The target was the Insertion element IS402-like domain-containing protein from Collimonas.

Target sequence: MSQIQEYKLKLRDDQWLQLESHLIGKPSDPGVCARNNRLFIEAILWVVSNHALWQSIPPQLGKWNATYVRFRRWTESNFWRFLAQSRIQDPELLRMLEKIADYADLYTQRKEQRLRRSMHKKLYRGEIVPSEGV

Starting minibinder: MSPALEAILSMDTEELVDLLASYVEALNAEEGTDPESDASSEIFDRLFRAWKYYRRQYLAELAAQ

Structure prediction before any mutation:
Amino acid sequence: MSQIQEYKLKLRDDQWLQLESHLIGKPSDPGVCARNNRLFIEAILWVVSNHALWQSIPPQLGKWNATYVRFRRWTESNFWRFLAQSRIQDPELLRMLEKIADYADLYTQRKEQRLRRSMHKKLYRGEIVPSEGV
Amino acid sequence: MSPALEAILSMDTEELVDLLASYVEALNAEEGTDPESDASSEIFDRLFRAWKYYRRQYLAELAAQ
Repeated sequence: MSQIQEYKLKLRDDQWLQLESHLIGKPSDPGVCARNNRLFIEAILWVVSNHALWQSIPPQLGKWNATYVRFRRWTESNFWRFLAQSRIQDPELLRMLEKIADYADLYTQRKEQRLRRSMHKKLYRGEIVPSEGV
Repeated sequence: MSPALEAILSMDTEELVDLLASYVEALNAEEGTDPESDASSEIFDRLFRAWKYYRRQYLAELAAQ
């Protein structure tokens, strides 16, 4: 394993240029700095590909909590799936975007499961429910 | 310890981080704060660090039971 393996999932310049063209239409996150969005995508790739915790994102890729909040907003608008289904032709880039979209879908499912368990727990005072998924 | 605090300290990291993100987003909306600002990020970070500190003590107490 390389000593610098946590950065091996960087976007090539040509991949970024292709992806950047599809990000222009996201008005809730104004594209003030393209480099900022590039680091944002690379930070997410780092988390997804390494199965890492958000707080473990290297500082070179930005602040982890800001990255997480932006990831959440893009997930709530279903934008990751939109990107993965776009006309991007680079097959490696598409696989990366599909990994992010799959991760975002699983994140959404876990969030929904936690909400359902919380509502169920309020019905049953103080007890651990044996079938928390029901 | 209050039931609300106990519930927060028993969360896993993903659930807690999601709760903090929701709180910071609501606070930003209420105050008109730029969500990309250092101020917004610092509030998030301070709360997360505080949670880790008290959670460590809480888990140690549970393990001693």

Every structure and every effect on binding described here was predicted by computation, not measured.

The first design carried E14G, in the binder's second helix, and its predicted affinity turned out lower. E14 had lain against the target's R110 and formed salt bridges with R110 and R114, whereas glycine only grazed R114. The binder's D18 also lost its bridge to target K111. Removing an acid from this basic patch probably explained the loss, and the starting design remained the current lead.

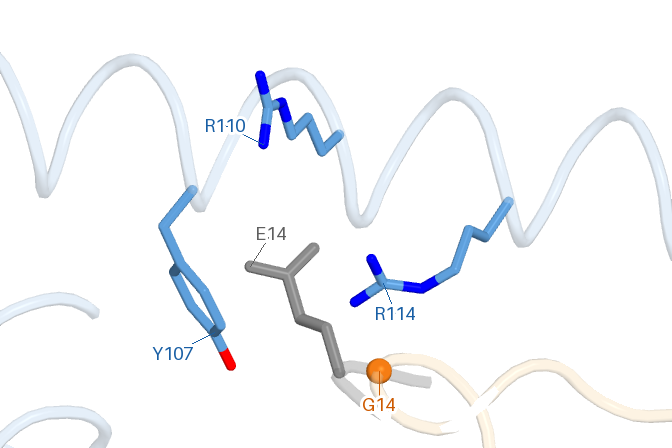
E14G, with the old side chain in gray, the new one in orange and target residues Y107, R110 and R114 in blue. Here and below, any dashes link polar atoms that lie close in one sampled model; the text goes by what most predictions agree on, which may be fewer bonds.

With D18E, in the same helix, the modelled complex was likely tighter. Glutamate preserved the hydrogen bonds to target Y68 and Y107 and the salt bridges to R72 and K111, while trading a backbone hydrogen bond with R72 for close packing against it. The binder's F44 gained contact with Y68, though its E25 left V69. The same charge on a longer arm seemed to fit better, and this design became the current lead.

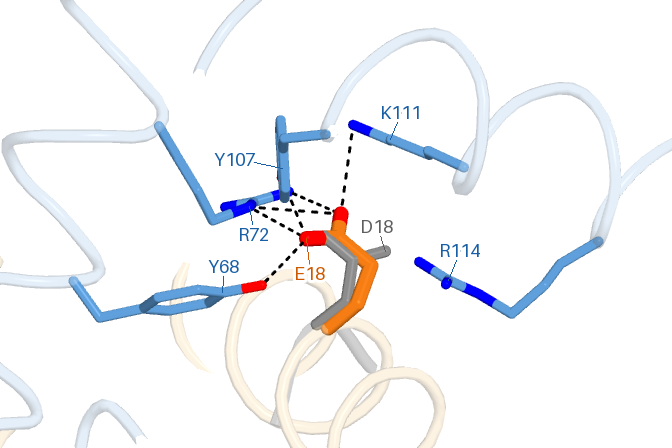
D18E among target Y68, R72, Y107 and K111.

With F44K, in the third helix, predicted affinity fell sharply. The phenylalanine had covered target W64, N65, Y68 and V69, a largely nonpolar surface that plausibly disfavored a positive charge. No reliable complex emerged, so the lysine's contacts were unknown.

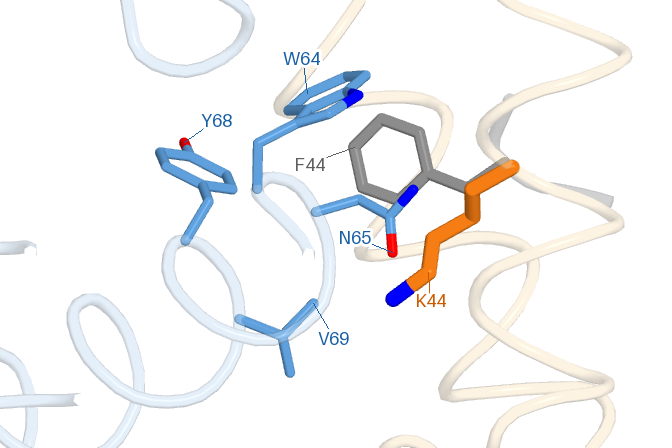
F44K beside target W64, N65, Y68 and V69.

Together, E14D and F44L appeared highly detrimental to predicted binding. One shortened the acid paired with target R110, and the other replaced the ring over W64 with a smaller, branched group. The binder could not be placed with confidence, and neither mutation could be blamed individually.

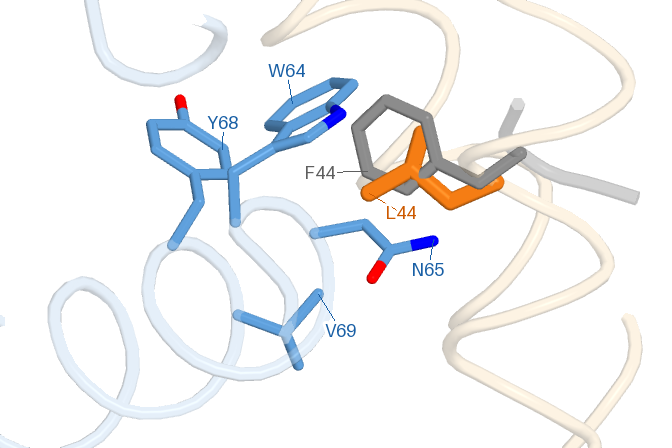
F44L, one of the paired mutations, near target W64, N65, Y68 and V69.

Computed affinity following E14Y turned out much lower. Tyrosine rested against target R114 but could not replace the salt bridge to R110, and the binder's F44 slipped off Y68. Bulk was apparently no substitute for charge.

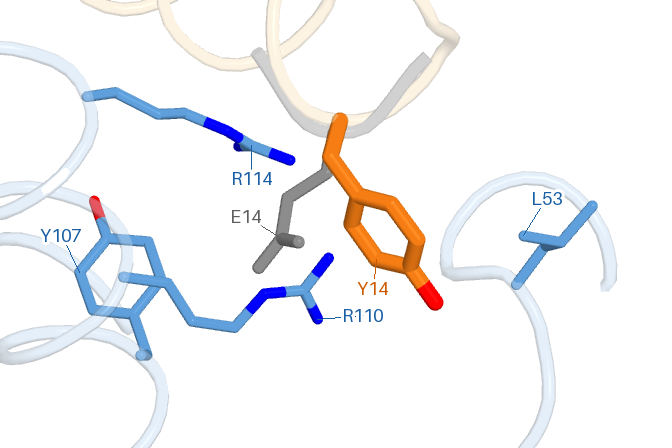
E14Y near target Y107, R110 and R114.

The binder bearing S41D, in the third helix, was predicted to form a looser complex than the current lead. Aspartate gained packing and a salt bridge with target K63 and kept the backbone hydrogen bond with N65. However, serine's side-chain hydrogen bond to N65 disappeared, as did the contact between binder F44 and target Y68. The new charge pair seemingly did not repay those losses.

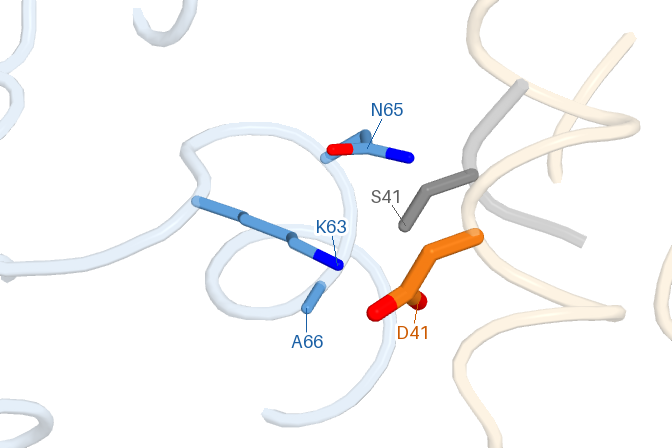
S41D beside target K63, N65 and A66.

With S22L, in the second helix, predicted affinity stayed about where it was. Leucine leaned against target R72 where serine had made a hydrogen bond. Elsewhere, binder E15 paired with R114, and binder P35 and E36 reached V69, while F44 lost Y68. These exchanges may have cancelled out, and the mutation was not kept.

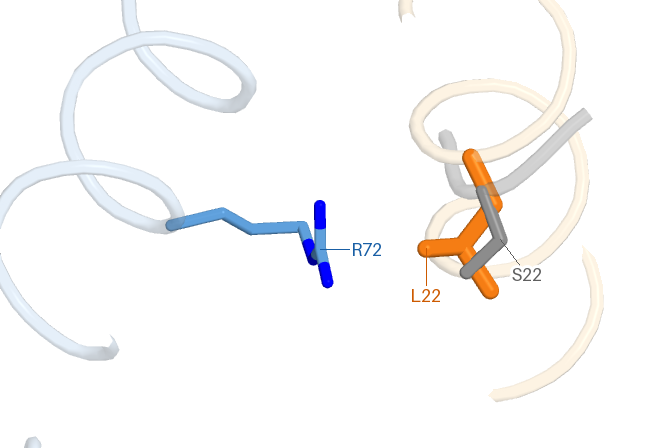
S22L next to target R72.

E18R appeared severely detrimental to modelled binding. Arginine touched target Y107 and R114 and found backbone hydrogen bonds with R72 and Y107, but it forfeited the salt bridges to R72 and K111 and the hydrogen bond to Y68. It also brought a positive charge close to R114. Reversing the charge among so many basic residues was the likely cause.

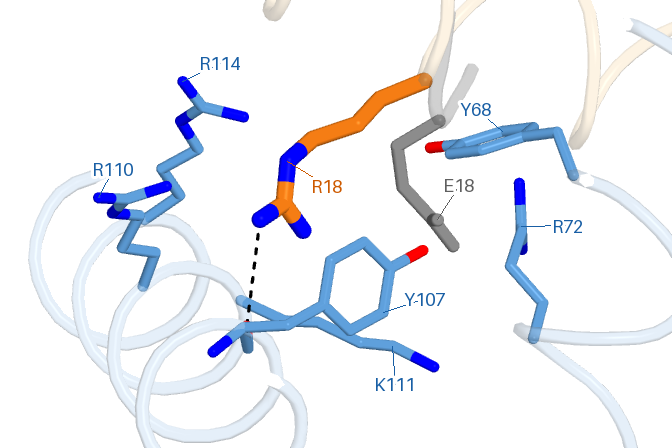
E18R amid target Y68, R72, Y107, K111 and R114.

Predicted affinity following E36A and S41D together turned out far lower. E36, in the binder's loop before the third helix, had bridged target R70 and R73, whereas alanine made no lasting contact. D41 again gained K63 at the expense of a hydrogen bond to N65. Since S41D alone had cost less, the loop's salt bridges probably mattered, although E36A was never tried by itself.

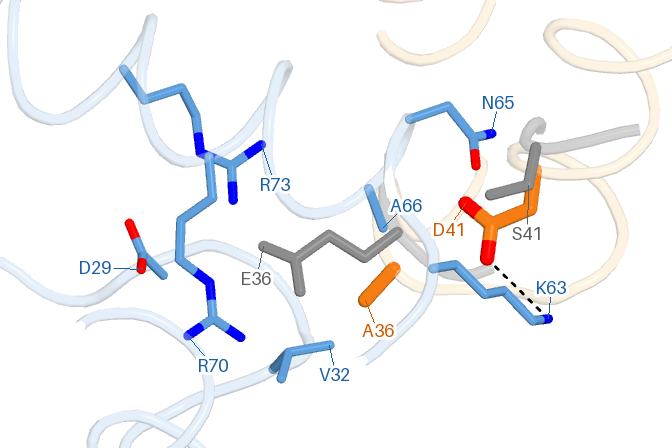
E36A and S41D with target K63, N65, R70 and R73.

With F48L, in the third helix, the computed complex was likely much looser. Leucine still met target Q55 and W64, and binder D45 gained a hydrogen bond to W64, but binder F44 lost both Y68 and V69. The larger ring may have helped seat this helix as well as covering the tryptophan.

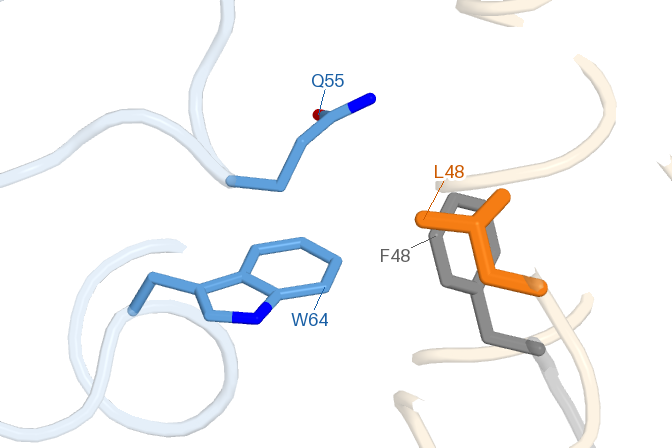
F48L against target Q55 and W64.

With A21Q and S41N combined, predicted affinity dropped steeply. A21, in the second helix, had nestled against target Y68 and R72, and S41 had hydrogen-bonded to N65. Both replacements were larger, so crowding was possible, but without a trustworthy complex the cause remained open.

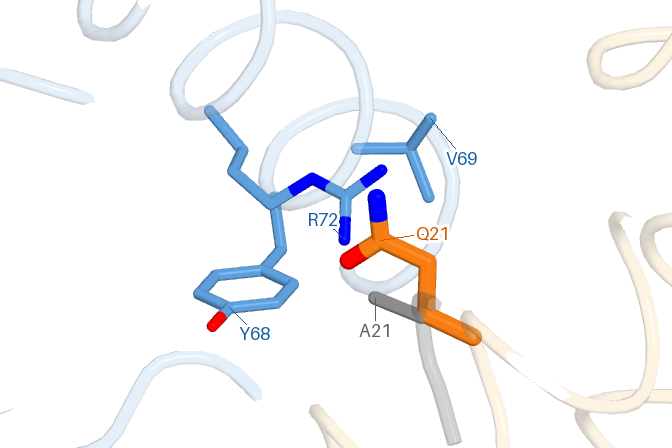
A21Q, one of the paired mutations, near target Y68, V69 and R72.

F44Y appeared very damaging to predicted binding. Tyrosine retained target W64 and N65 but lost Y68 and V69. Binder A21 also parted from R72, and S41 lost its backbone hydrogen bond with N65, while D45 gained a hydrogen bond to W64. The added hydroxyl may have been enough to shift the neighboring contacts.

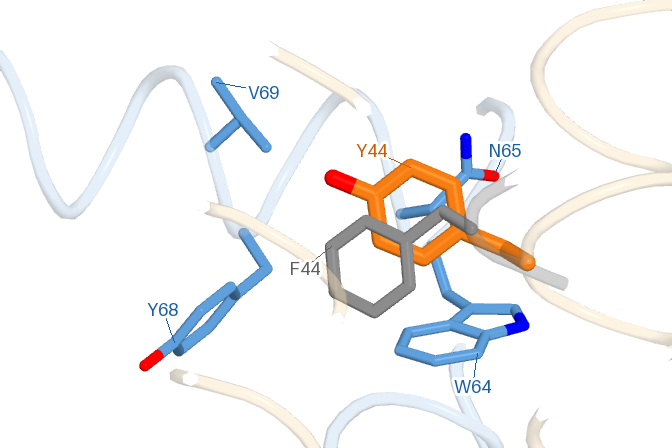
F44Y with target W64, N65, Y68 and V69.

Modelled affinity following E14Q turned out much lower. Glutamine hydrogen-bonded to target Y68 instead of pairing with R110, and binder F44 again lost Y68. Because glutamine is nearly glutamate's size but neutral, this design gave the clearest hint that position 14 depended on its charge.

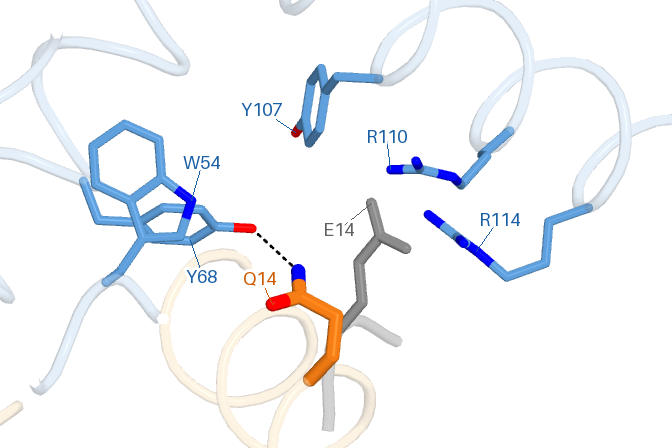
E14Q near target Y68, R110 and R114.

The binder bearing A7E and V17I was predicted to form a tighter complex, and it became the current lead. In the first helix, E7 just brushed target R125, where alanine had made no persistent contact. In the second, I17 kept valine's contacts with W64 and Y68 and extended to W54. Fuller coverage of these aromatics or added attraction to a basic target could have helped, but the two mutations were not tested separately.

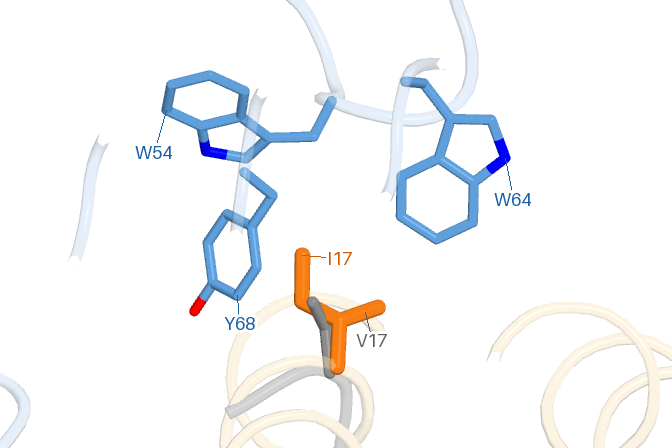
V17I, one of the paired mutations, against target W54, W64 and Y68.

With F44Q, computed affinity stayed roughly level. Glutamine held only target N65, giving up W64, Y68 and V69. Meanwhile, binder P35 and E36 settled against V69, and binder E25 switched its salt bridge from R72 to R73 and moved away from E76. Those shifts may have compensated, but the contacts did not fully explain why glutamine was tolerated when lysine and tyrosine, in an earlier lead, were not. F44 was retained.

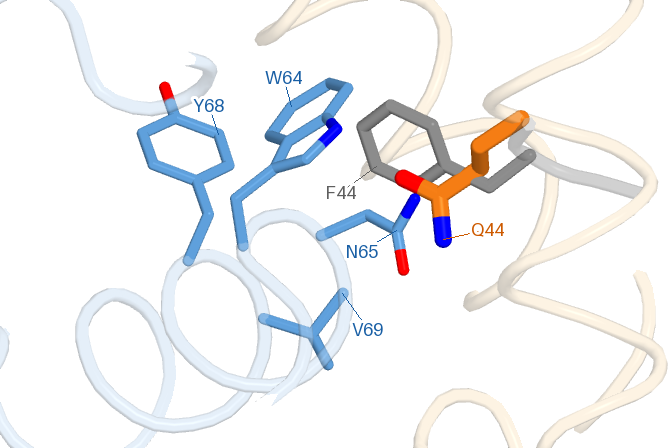
F44Q facing target W64, N65, Y68 and V69.

E25V, in the second helix, appeared beneficial to predicted binding. Glutamate had formed a salt bridge with target R72 but also sat near the like-charged E76. Valine only skimmed V69 and R72, and the binder's P35 and E36 closed onto V69, although I17 lost W54 and F44 lost Y68. Relief of repulsion and a snugger loop probably outweighed the missing bridge. This design became the current lead.

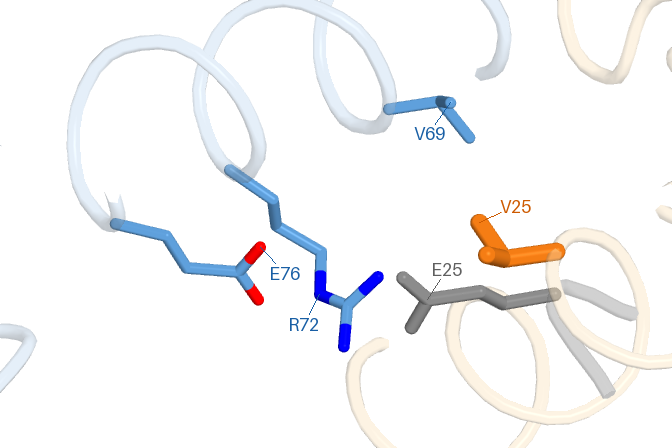
E25V near target V69, R72 and E76.

Predicted affinity following A21R turned out far lower. Alanine had fitted against target Y68 and R72, whereas arginine lay along V69 and R72, placing two positive charges together. Binder E18 lost its salt bridge to K111, and S22 its hydrogen bond to R72. Both size and charge were plausible causes.

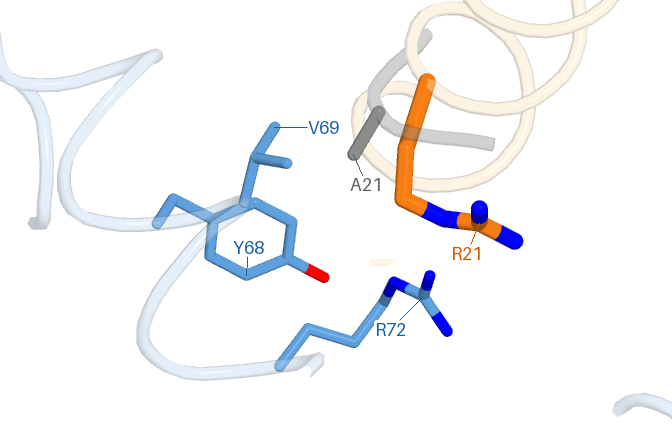
A21R beside target Y68, V69 and R72.

With S41E, the modelled complex was likely looser than with the current lead. Glutamate spread over target K63, N65 and A66 and kept the backbone hydrogen bond with N65. Like aspartate, however, it lost the side-chain hydrogen bond, suggesting that serine's small hydroxyl was worth more than the extra contact.

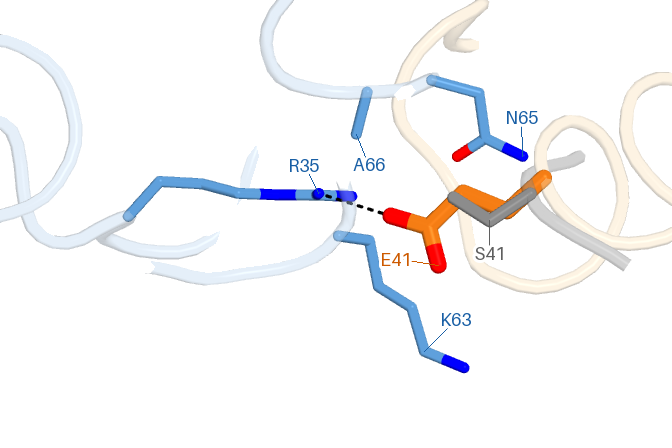
S41E with target K63, N65 and A66.

The best design overall carried A7E, V17I, D18E and E25V. It was predicted to bind far better than the starting design, with a confidently modelled interface.

Final sequence: MSPALEEILSMDTEELIELLASYVVALNAEEGTDPESDASSEIFDRLFRAWKYYRRQYLAELAAQ

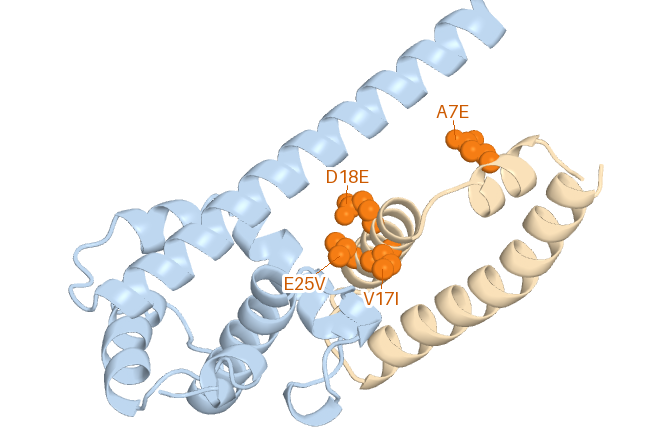
The final complex, with the target in pale blue, the binder in pale orange and the mutated side chains as orange spheres.

Against this target, the predictions favored acids facing its basic residues: binder E14 toward R110 and R114, E18 between R72 and K111 with hydrogen bonds to Y68 and Y107, and probably E36 toward R70 and R73. Binder D38 also paired with K63, but was never varied. Acids did not help everywhere, since valine did better at position 25, near target E76, and serine did better at 41, beside N65.

Around target W64 and Y68, the favored binder had nonpolar side chains: I17, whose benefit was not separated from that of E7, a small A21, and phenylalanines at 44 and 48. Position 48 preferred its ring to leucine. Position 44 was less clear-cut, accepting glutamine but not lysine or tyrosine, while position 22 took serine or leucine about equally. The predictions argued most strongly against neutralizing E14, shrinking F48, putting lysine or tyrosine at 44, and placing arginine at 18 or 21, where the target was already positively charged.